Mutating a nanobody against a RelE/StbE family toxin

The target is a type II toxin-antitoxin system mRNA interferase toxin of the RelE/StbE family, from the Parcubacteria group.

Target sequence: MIAVHFKPTFVRQFKKLPSDLQDEVIEKIHEFKHSKNHKKLKVHKLRGALKNYYSFSIDYKNRIVFQYENNREVVFVYIGDHNIYR

Starting nanobody, numbered sequentially along the chain: QVQLVESGGGLVQAGGSLRLSCAASGILVAFSRMAWYRQDPGKQRALVARITIFGIIQYDDSVKGRFTISRDNAKNTVHLQMNSLKPEDTAVYYCNAKPLKSREEYWGQGTQVTVSS

Folding the sequences together gives this model.
Amino acid sequence: MIAVHFKPTFVRQFKKLPSDLQDEVIEKIHEFKHSKNHKKLKVHKLRGALKNYYSFSIDYKNRIVFQYENNREVVFVYIGDHNIYR
Amino acid sequence: QVQLVESGGGLVQAGGSLRLSCAASGILVAFSRMAWYRQDPGKQRALVARITIFGIIQYDDSVKGRFTISRDNAKNTVHLQMNSLKPEDTAVYYCNAKPLKSREEYWGQGTQVTVSS
Repeated sequence: MIAVHFKPTFVRQFKKLPSDLQDEVIEKIHEFKHSKNHKKLKVHKLRGALKNYYSFSIDYKNRIVFQYENNREVVFVYIGDHNIYR
Repeated sequence: QVQLVESGGGLVQAGGSLRLSCAASGILVAFSRMAWYRQDPGKQRALVARITIFGIIQYDDSVKGRFTISRDNAKNTVHLQMNSLKPEDTAVYYCNAKPLKSREEYWGQGTQVTVSS
């Protein structure tokens, strides 16, 4: 299982989400911790200015952006609308 | 078969402390969103504190800095440490659980907290 850490900015963004979306986010993070689910979650590396970051899908609109600390640890840095990063 | 049993309520003087406990069975606290709600007479239950399976905590503004939600996954319990109590904190307090991927939420029976001046 992948260990997940949260930046303070991620936590602030998470707390602003509606309660039902917060529950969905928690479910998707739980799934993400098992690498077998990464294809289903559409985990992929970002390009351009964000080339050292990855993202995965919560729903049709919302994504989490993260970095690997190492092969078994990640830091979540952003949750929100995928339009912010192209 | 899910049960949430609150304890630790009672009568306390203003400025005092209480520690509420919620013992869960039939679900795992480690895989549940856990919360404490309060209910005043004639009103709907209101959120006091909530903790996710990853430890993200939210408090109602009126209790920030005075109350602390915590959990013990090994004992399958959730707690609410209530410090600097005020008469306005007088209410019935309920433990609430929503297991991961469940459509159901579960509630305890409630425990009375009474704060006298």

All structures and changes in binding described here come from prediction, not measurement.

Design 1 applies R33Y, I56V and Q58F to the starting nanobody, the initial reference. Predicted affinity decreases sharply, and no reliable complex emerges. In the reference, binder R33 forms a salt bridge with target D23, I56 rests on target F6 and F14, and Q58 lies against target K15. Tyrosine gives up the charge, valine shortens a hydrophobic contact and phenylalanine replaces a polar amide. Any of these could be responsible.

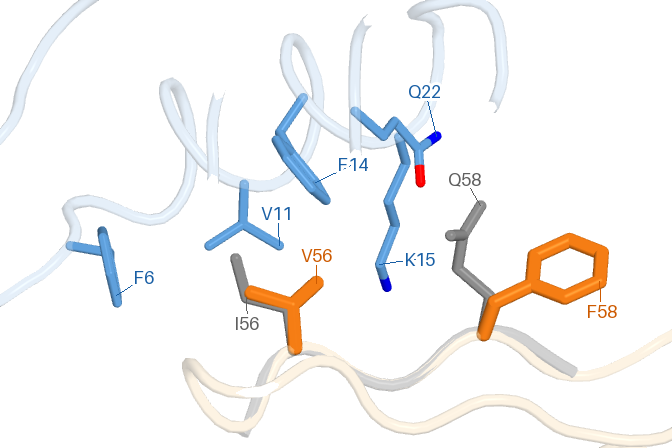
I56V and Q58F laid onto the reference pose near target F6, F14 and K15, with old side chains gray, new ones orange and target residues blue. In every panel, a dashed line is a polar contact in that particular model; a bond that most other predictions lack is treated as absent in the text.

Design 2 carries I53M, F54M and I57L in CDR2. The predicted effect is strongly negative, with the binder's placement left uncertain. Binder F54 normally sits among target F6, I26, I29, H30 and K33, while I53 touches I26. Flexible methionine may fill this largely hydrophobic site less well than a rigid ring. Binder I57 bonds to target K15 through the backbone, which leucine could in principle preserve.

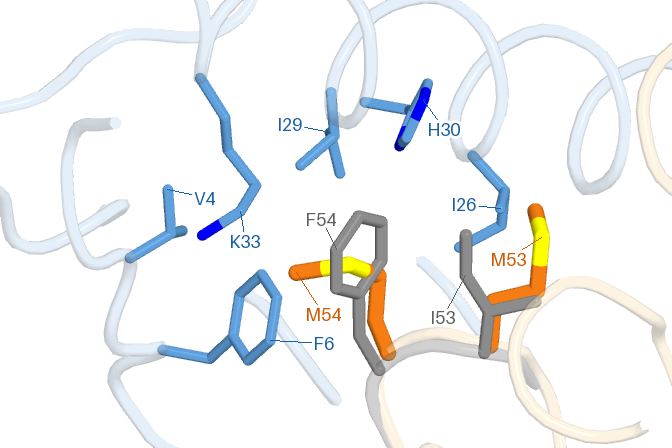
F54M and I53M on the reference pose, with target F6, I26, I29, H30 and K33.

Design 3 pairs T52N with K101Y and is predicted to impair binding severely. Binder T52 lies against target F14 and I26, while K101 rests on target E27 and makes a backbone hydrogen bond to it. Asparagine is more polar than threonine, and tyrosine removes a positive charge beside an acidic residue. Without a dependable pose, the two effects cannot be separated.

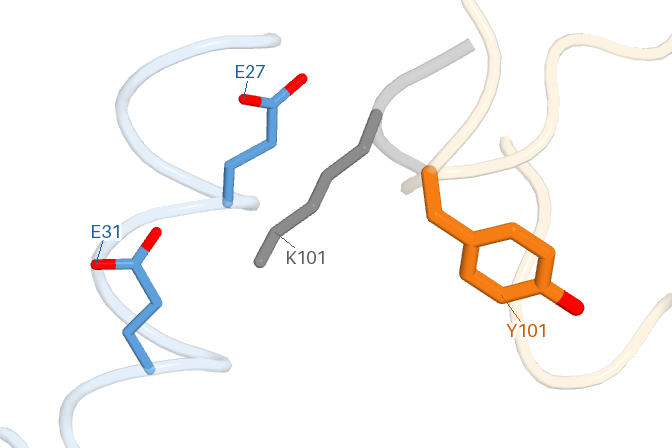
K101Y overlaid on the reference pose beside target E27 and E31.

Design 4 combines F31V, I57D and L100D, a set computed to be highly unfavorable. No convincing complex forms. In the reference, binder F31 contacts target H30, and L100 covers target E27 and H30. Aspartate at 100 would put a negative charge next to E27, a plausible source of repulsion, though the other mutations may contribute.

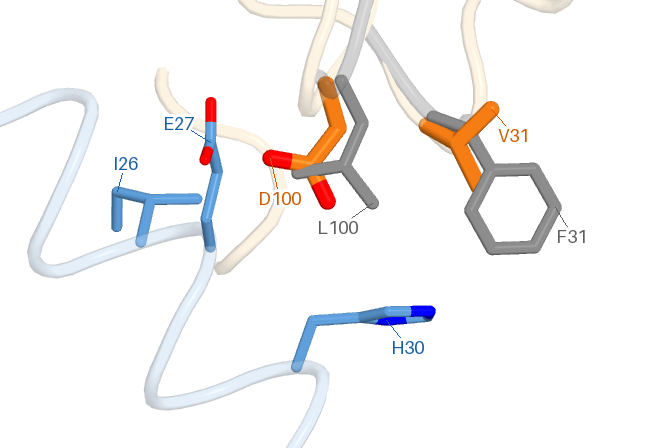
L100D and F31V on the reference pose, near target I26, E27 and H30.

Design 5 introduces A30S, T52N and K98R, and predicted affinity increases. Binder R98 keeps the lysine's salt bridge with target D23 and also packs against that residue, perhaps helped by its broad guanidinium group. N52 retains target I26 but loses F14, and position 30 has no lasting contact before or after. Since T52N is tolerated here, K101Y becomes the likelier culprit in design 3. Design 5 is now the reference.

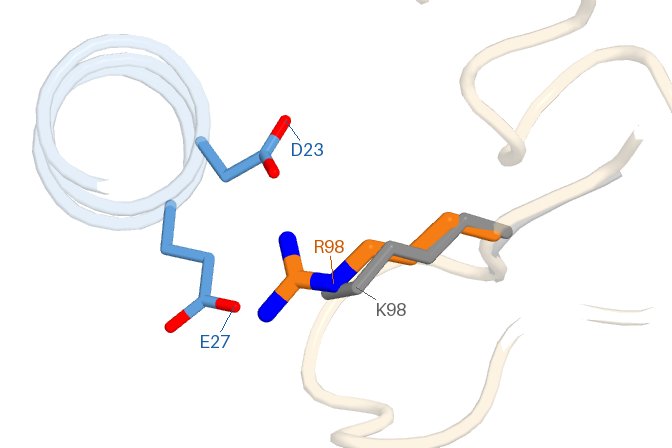
K98R with target D23 and E27.

With K101Y and E104V in design 6, the modelled interface deteriorates badly, leaving no trustworthy pose. Binder E104 has no stable contact to lose, whereas K101 lies along target E27. This second setback involving K101Y suggests that lysine suits the acidic surface better than an aromatic ring does.

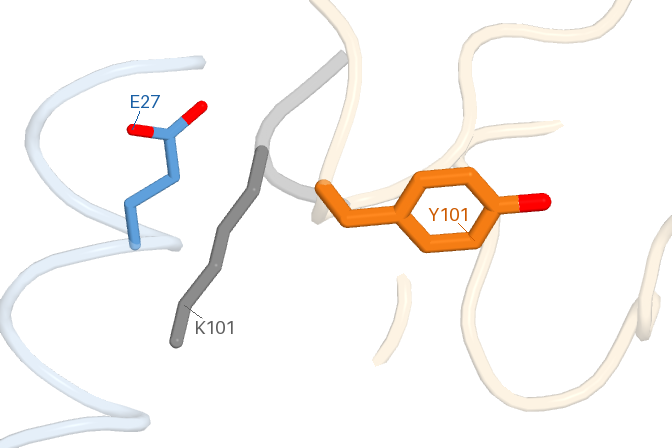
K101Y placed on the reference pose next to target E27.

Design 7 contains R50Y, F54I, R98Q and K101N. The predicted effect is heavily negative, and the binding mode is unresolved. In the reference, binder R50 hydrogen-bonds to target S19 and Q22, R98 pairs with D23, and K101 contacts E27. The mutations strip three positive charges from a binder facing an acidic helix and also remove the F54 ring, so several causes are plausible.

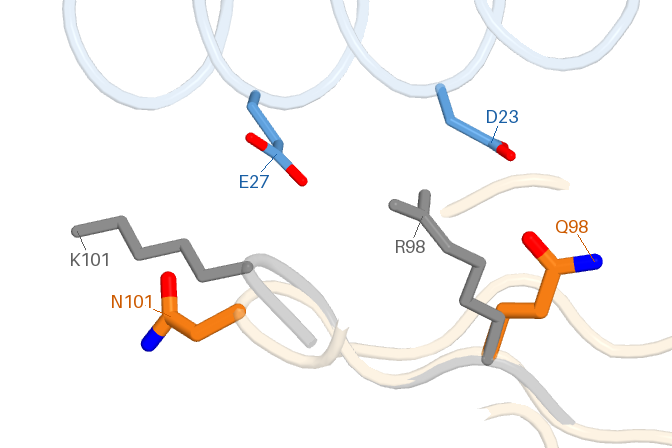
K101N and R98Q on the reference pose, with target D23 and E27.

Design 8, with F31Y, I56T, R98S and L100F, is predicted to impair binding greatly and cannot be placed with confidence. Serine cannot reproduce the salt bridge from binder R98 to target D23, and threonine puts a hydroxyl where I56 meets target F14. Binder F31 only grazes target H30, while L100 lies on I26, E27 and H30. How their aromatic replacements fit remains unknown.

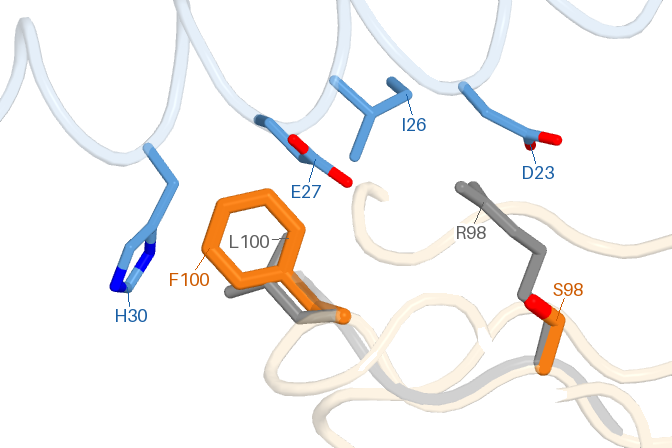
L100F and R98S superimposed on the reference pose near target D23, I26, E27 and H30.

Design 9 makes the mutations F31W, R50G, F54S and L100Y. Predicted affinity decreases steeply, with no well-defined complex. Glycine deletes the binder side chain that reaches target S19 and Q22, and serine would leave the hydrophobic site around F54 mostly empty. Larger rings at binder positions 31 and 100 evidently do not compensate.

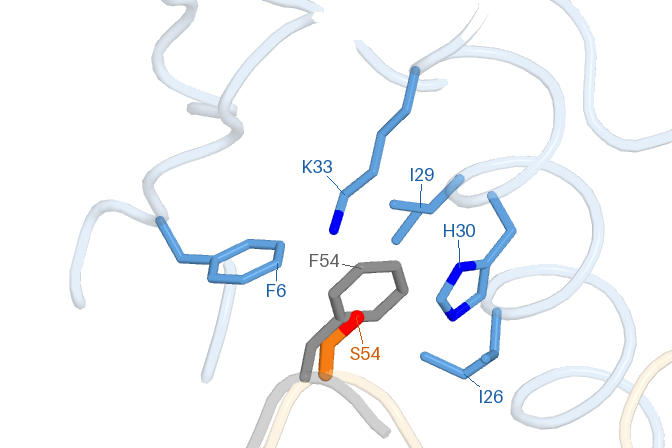
F54S among target F6, I26, I29, H30 and K33.

Design 10 brings together R33N, I56R and I57E and is computed to be very unfavorable. Its pose is unreliable. Neutral asparagine gives up the salt bridge from binder R33 to target D23. Arginine at 56 brings a charge to the hydrophobic contact with target F14, close to positively charged K15. Both seem poor matches, while the role of E57 is unclear.

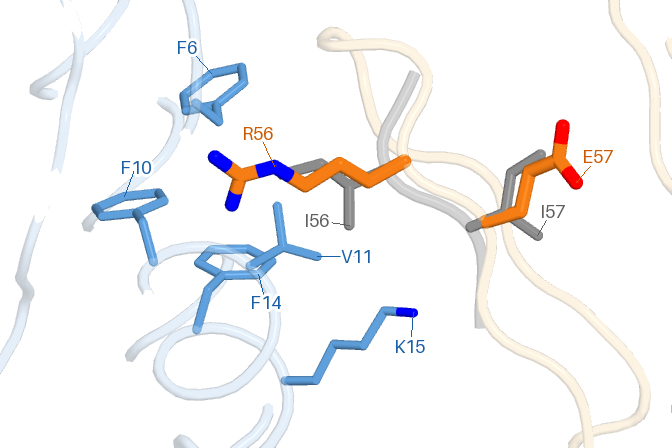
I56R and I57E on the reference pose, near target F6, V11, F14 and K15.

In design 11, R50Y, F54I and L100H make the modelled interface deteriorate drastically, again without a credible pose. The first two mutations recur from design 7, this time with binder R98 and K101 intact, so keeping those charges is not enough. Isoleucine may be a poor substitute for the flat F54 ring, but altered contacts at binder positions 50 and 100 could also explain the result.

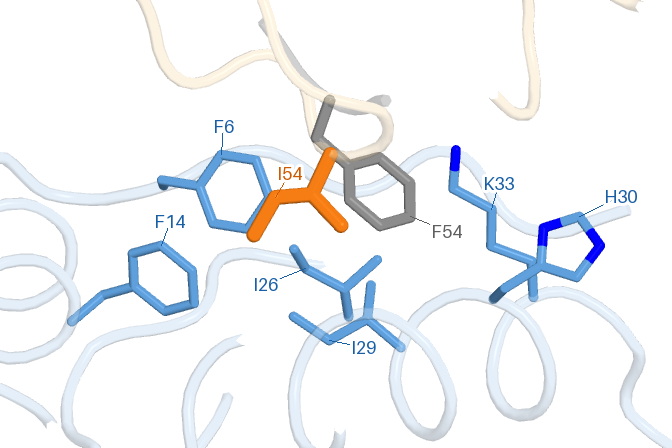
F54I with target F6, F14, I26, I29, H30 and K33.

Design 12 pairs F31I with E104V and is predicted to improve binding. The contacts do not explain why: binder position 31 loses its marginal touch on target H30, and position 104 has no persistent contact in either form. Removing a negative charge might help near an acidic target surface. The tolerance of E104V also points back to K101Y in design 6. Design 12 becomes the reference.

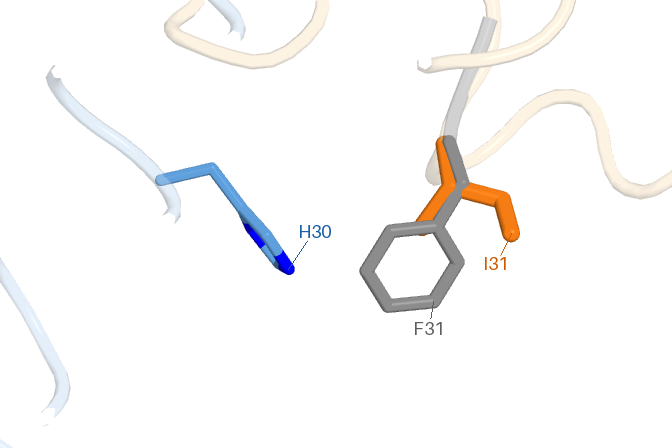
F31I near target H30.

Design 13 carries R33N, I53R, F54G and I56F. The predicted effect is severely negative, and no consistent placement is found. Glycine removes the entire binder F54 side chain from its site, arginine puts a charge where I53 meets target I26, and the R33 salt bridge is sacrificed again. Any benefit of a ring at 56, beside target F14 and K15, cannot be judged.

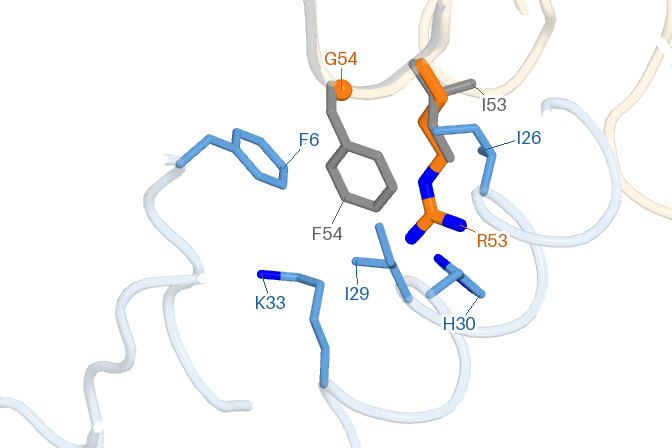
F54G and I53R on the reference pose, with target F6, I26, I29, H30 and K33.

Design 14 applies V29I, Q58E, K101Y and V104E, and predicted affinity decreases dramatically. The complex is too uncertain to inspect. Binder positions 29 and 104 have no regular contacts in the reference. Glutamate at 58 might have paired with target K15, but the set as a whole makes the binder more negative and again replaces the lysine beside target E27.

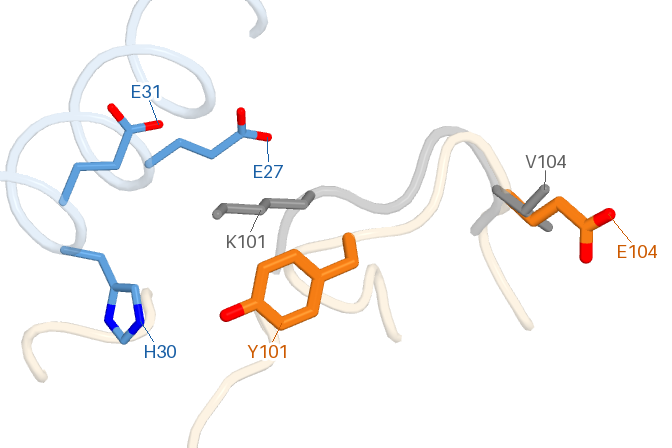
K101Y and V104E laid onto the reference pose near target E27, H30 and E31.

Design 15, comprising F54L, I57W and L100M, is computed to be strongly unfavorable and yields no dependable pose. All three replacements are hydrophobic, so shape may be the issue. Leucine lacks the flat face that binder F54 offers to target F6 and H30. Bulky tryptophan could also disturb the backbone bond to target K15, and methionine may sit differently on E27 and H30.

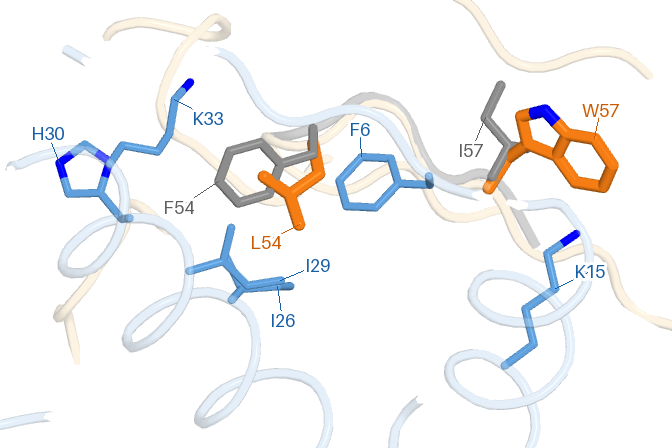
F54L and I57W with target F6, K15, I26, I29, H30 and K33.

With V29T, S32I and E105D in design 16, the modelled interface improves. Binder S32 has no sustained contact, but I32 reaches target D23, I26 and E27, plausibly covering I26 and the nonpolar stems of the two acids. Positions 29 and 105 still make no steady contact. Elsewhere, binder R50 loses its hydrogen bond to target S19, and I53 and R98 lose their packing on target I26 and D23, respectively. The new isoleucine is the likeliest source of the gain, although it is not tested alone. This design takes over as the reference.

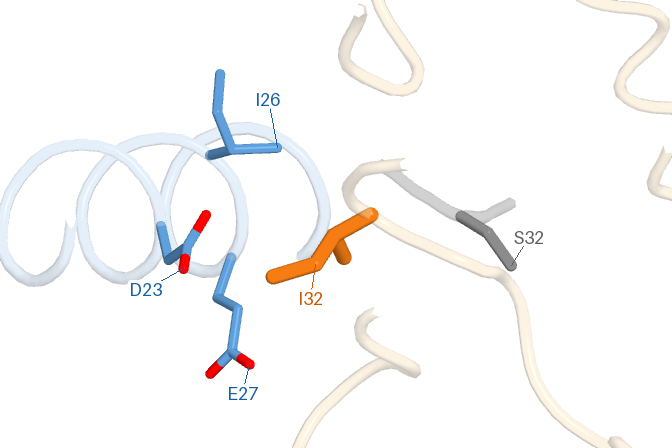
S32I with target D23, I26 and E27.

Design 17 introduces I32R, I56Q, I57Y and L100R and is predicted to impair binding profoundly, with no settled binding mode. Arginines at binder positions 32 and 100 might seem suited to target D23 and E27, but they replace nonpolar packing that also involves I26 and H30. Glutamine likewise makes the contact with target F14 more polar. Added positive charge apparently cannot offset these changes.

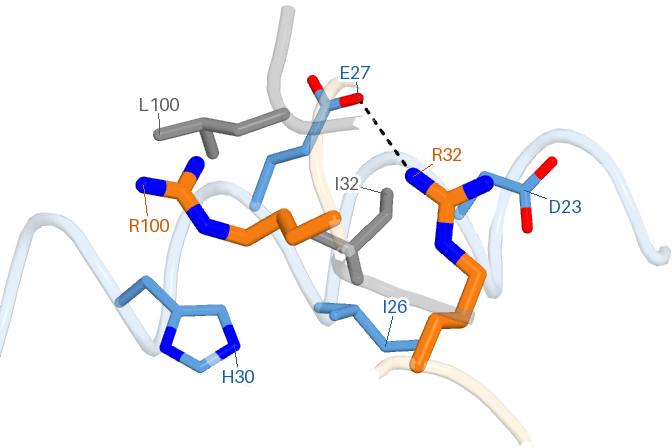
I32R and L100R on the reference pose, near target D23, I26, E27 and H30.

Design 18 combines S30I, I57D, P99F and L100F, and the predicted effect is positive. Binder I30 rests on target H30, which serine only brushed. F100 keeps target E27 and H30 and extends to E31, while binder K101 gains a salt bridge with E31. D57 preserves the backbone hydrogen bond to target K15, and F99, like proline, only skims E27. Broader coverage of the helix probably helps. I57D and L100F appeared in designs 4 and 8, so those losses may stem from the accompanying mutations or the earlier background. All four mutations pass into the reference.

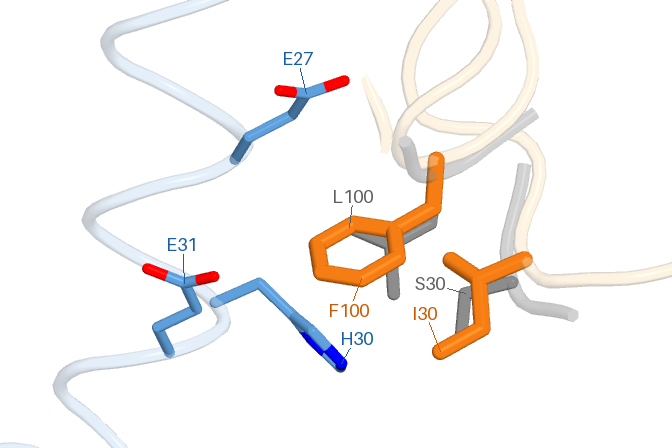
L100F and S30I with target E27, H30 and E31.

Design 19 adds N52F and F54W, and predicted affinity decreases, though the complex remains defined. Binder F52 keeps target I26 and adds F14 and Q22, while W54 touches the same residues as F54. Binder R33 gains packing on target D23, but R50 trades its salt bridge with D23 for a hydrogen bond to Q22, and F100 loses E31. The larger rings may shift the binder enough to cost more than they add. The reference is unchanged.

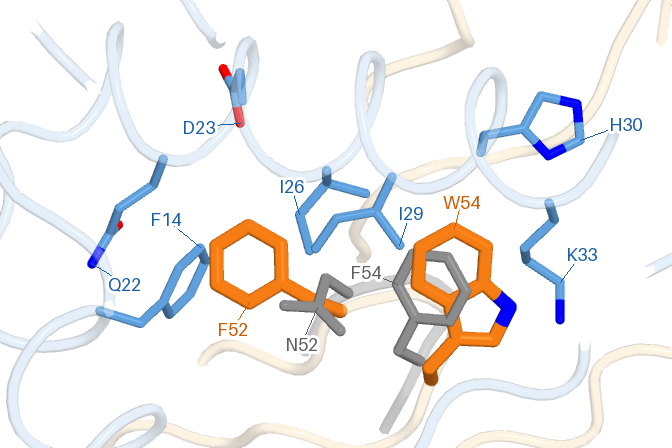
F54W and N52F with target F14, Q22, I26, I29, H30 and K33.

Design 18 is the best overall, with a confidently modelled interface and predicted binding far better than at the start. It carries V29T, A30I, F31I, S32I, T52N, I57D, K98R, P99F, L100F, E104V and E105D.

Final sequence: QVQLVESGGGLVQAGGSLRLSCAASGILTIIIRMAWYRQDPGKQRALVARINIFGIDQYDDSVKGRFTISRDNAKNTVHLQMNSLKPEDTAVYYCNARFFKSRVDYWGQGTQVTVSS

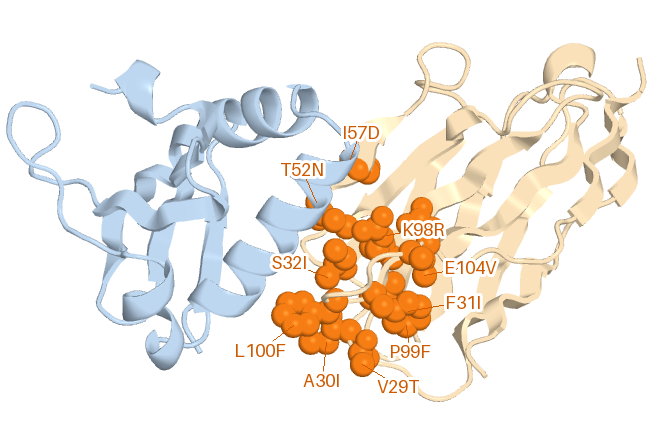
The whole final complex, with the target pale blue, the binder pale orange and side chains that differ from the start as orange spheres.

For this target, the predictions favor hydrophobic packing flanked by specific charge pairs. Binder F54 fills the site formed by target F6, I26, I29, H30 and K33, and I56 covers target F6 and F14. Binder I30, I32 and F100 lay nonpolar side chains along the target helix from D23 to E31, with a compact N52 beside I26. Binder R33 and R50 supply positive charge for target D23, and K101 pairs with E31 while making a backbone hydrogen bond to E27. Position 57 holds target K15 through the backbone with either isoleucine or aspartate, and Q58 hydrogen-bonds to the K15 backbone and to Q22.

The predictions argue against replacing binder F54 or I56, removing the positive charges at 33, 50, 98 or 101, putting charged residues at 32 or 100, or enlarging 52 and 54 together. Because every design changes several residues, these preferences are inferences from combinations, and no single mutation's effect is established.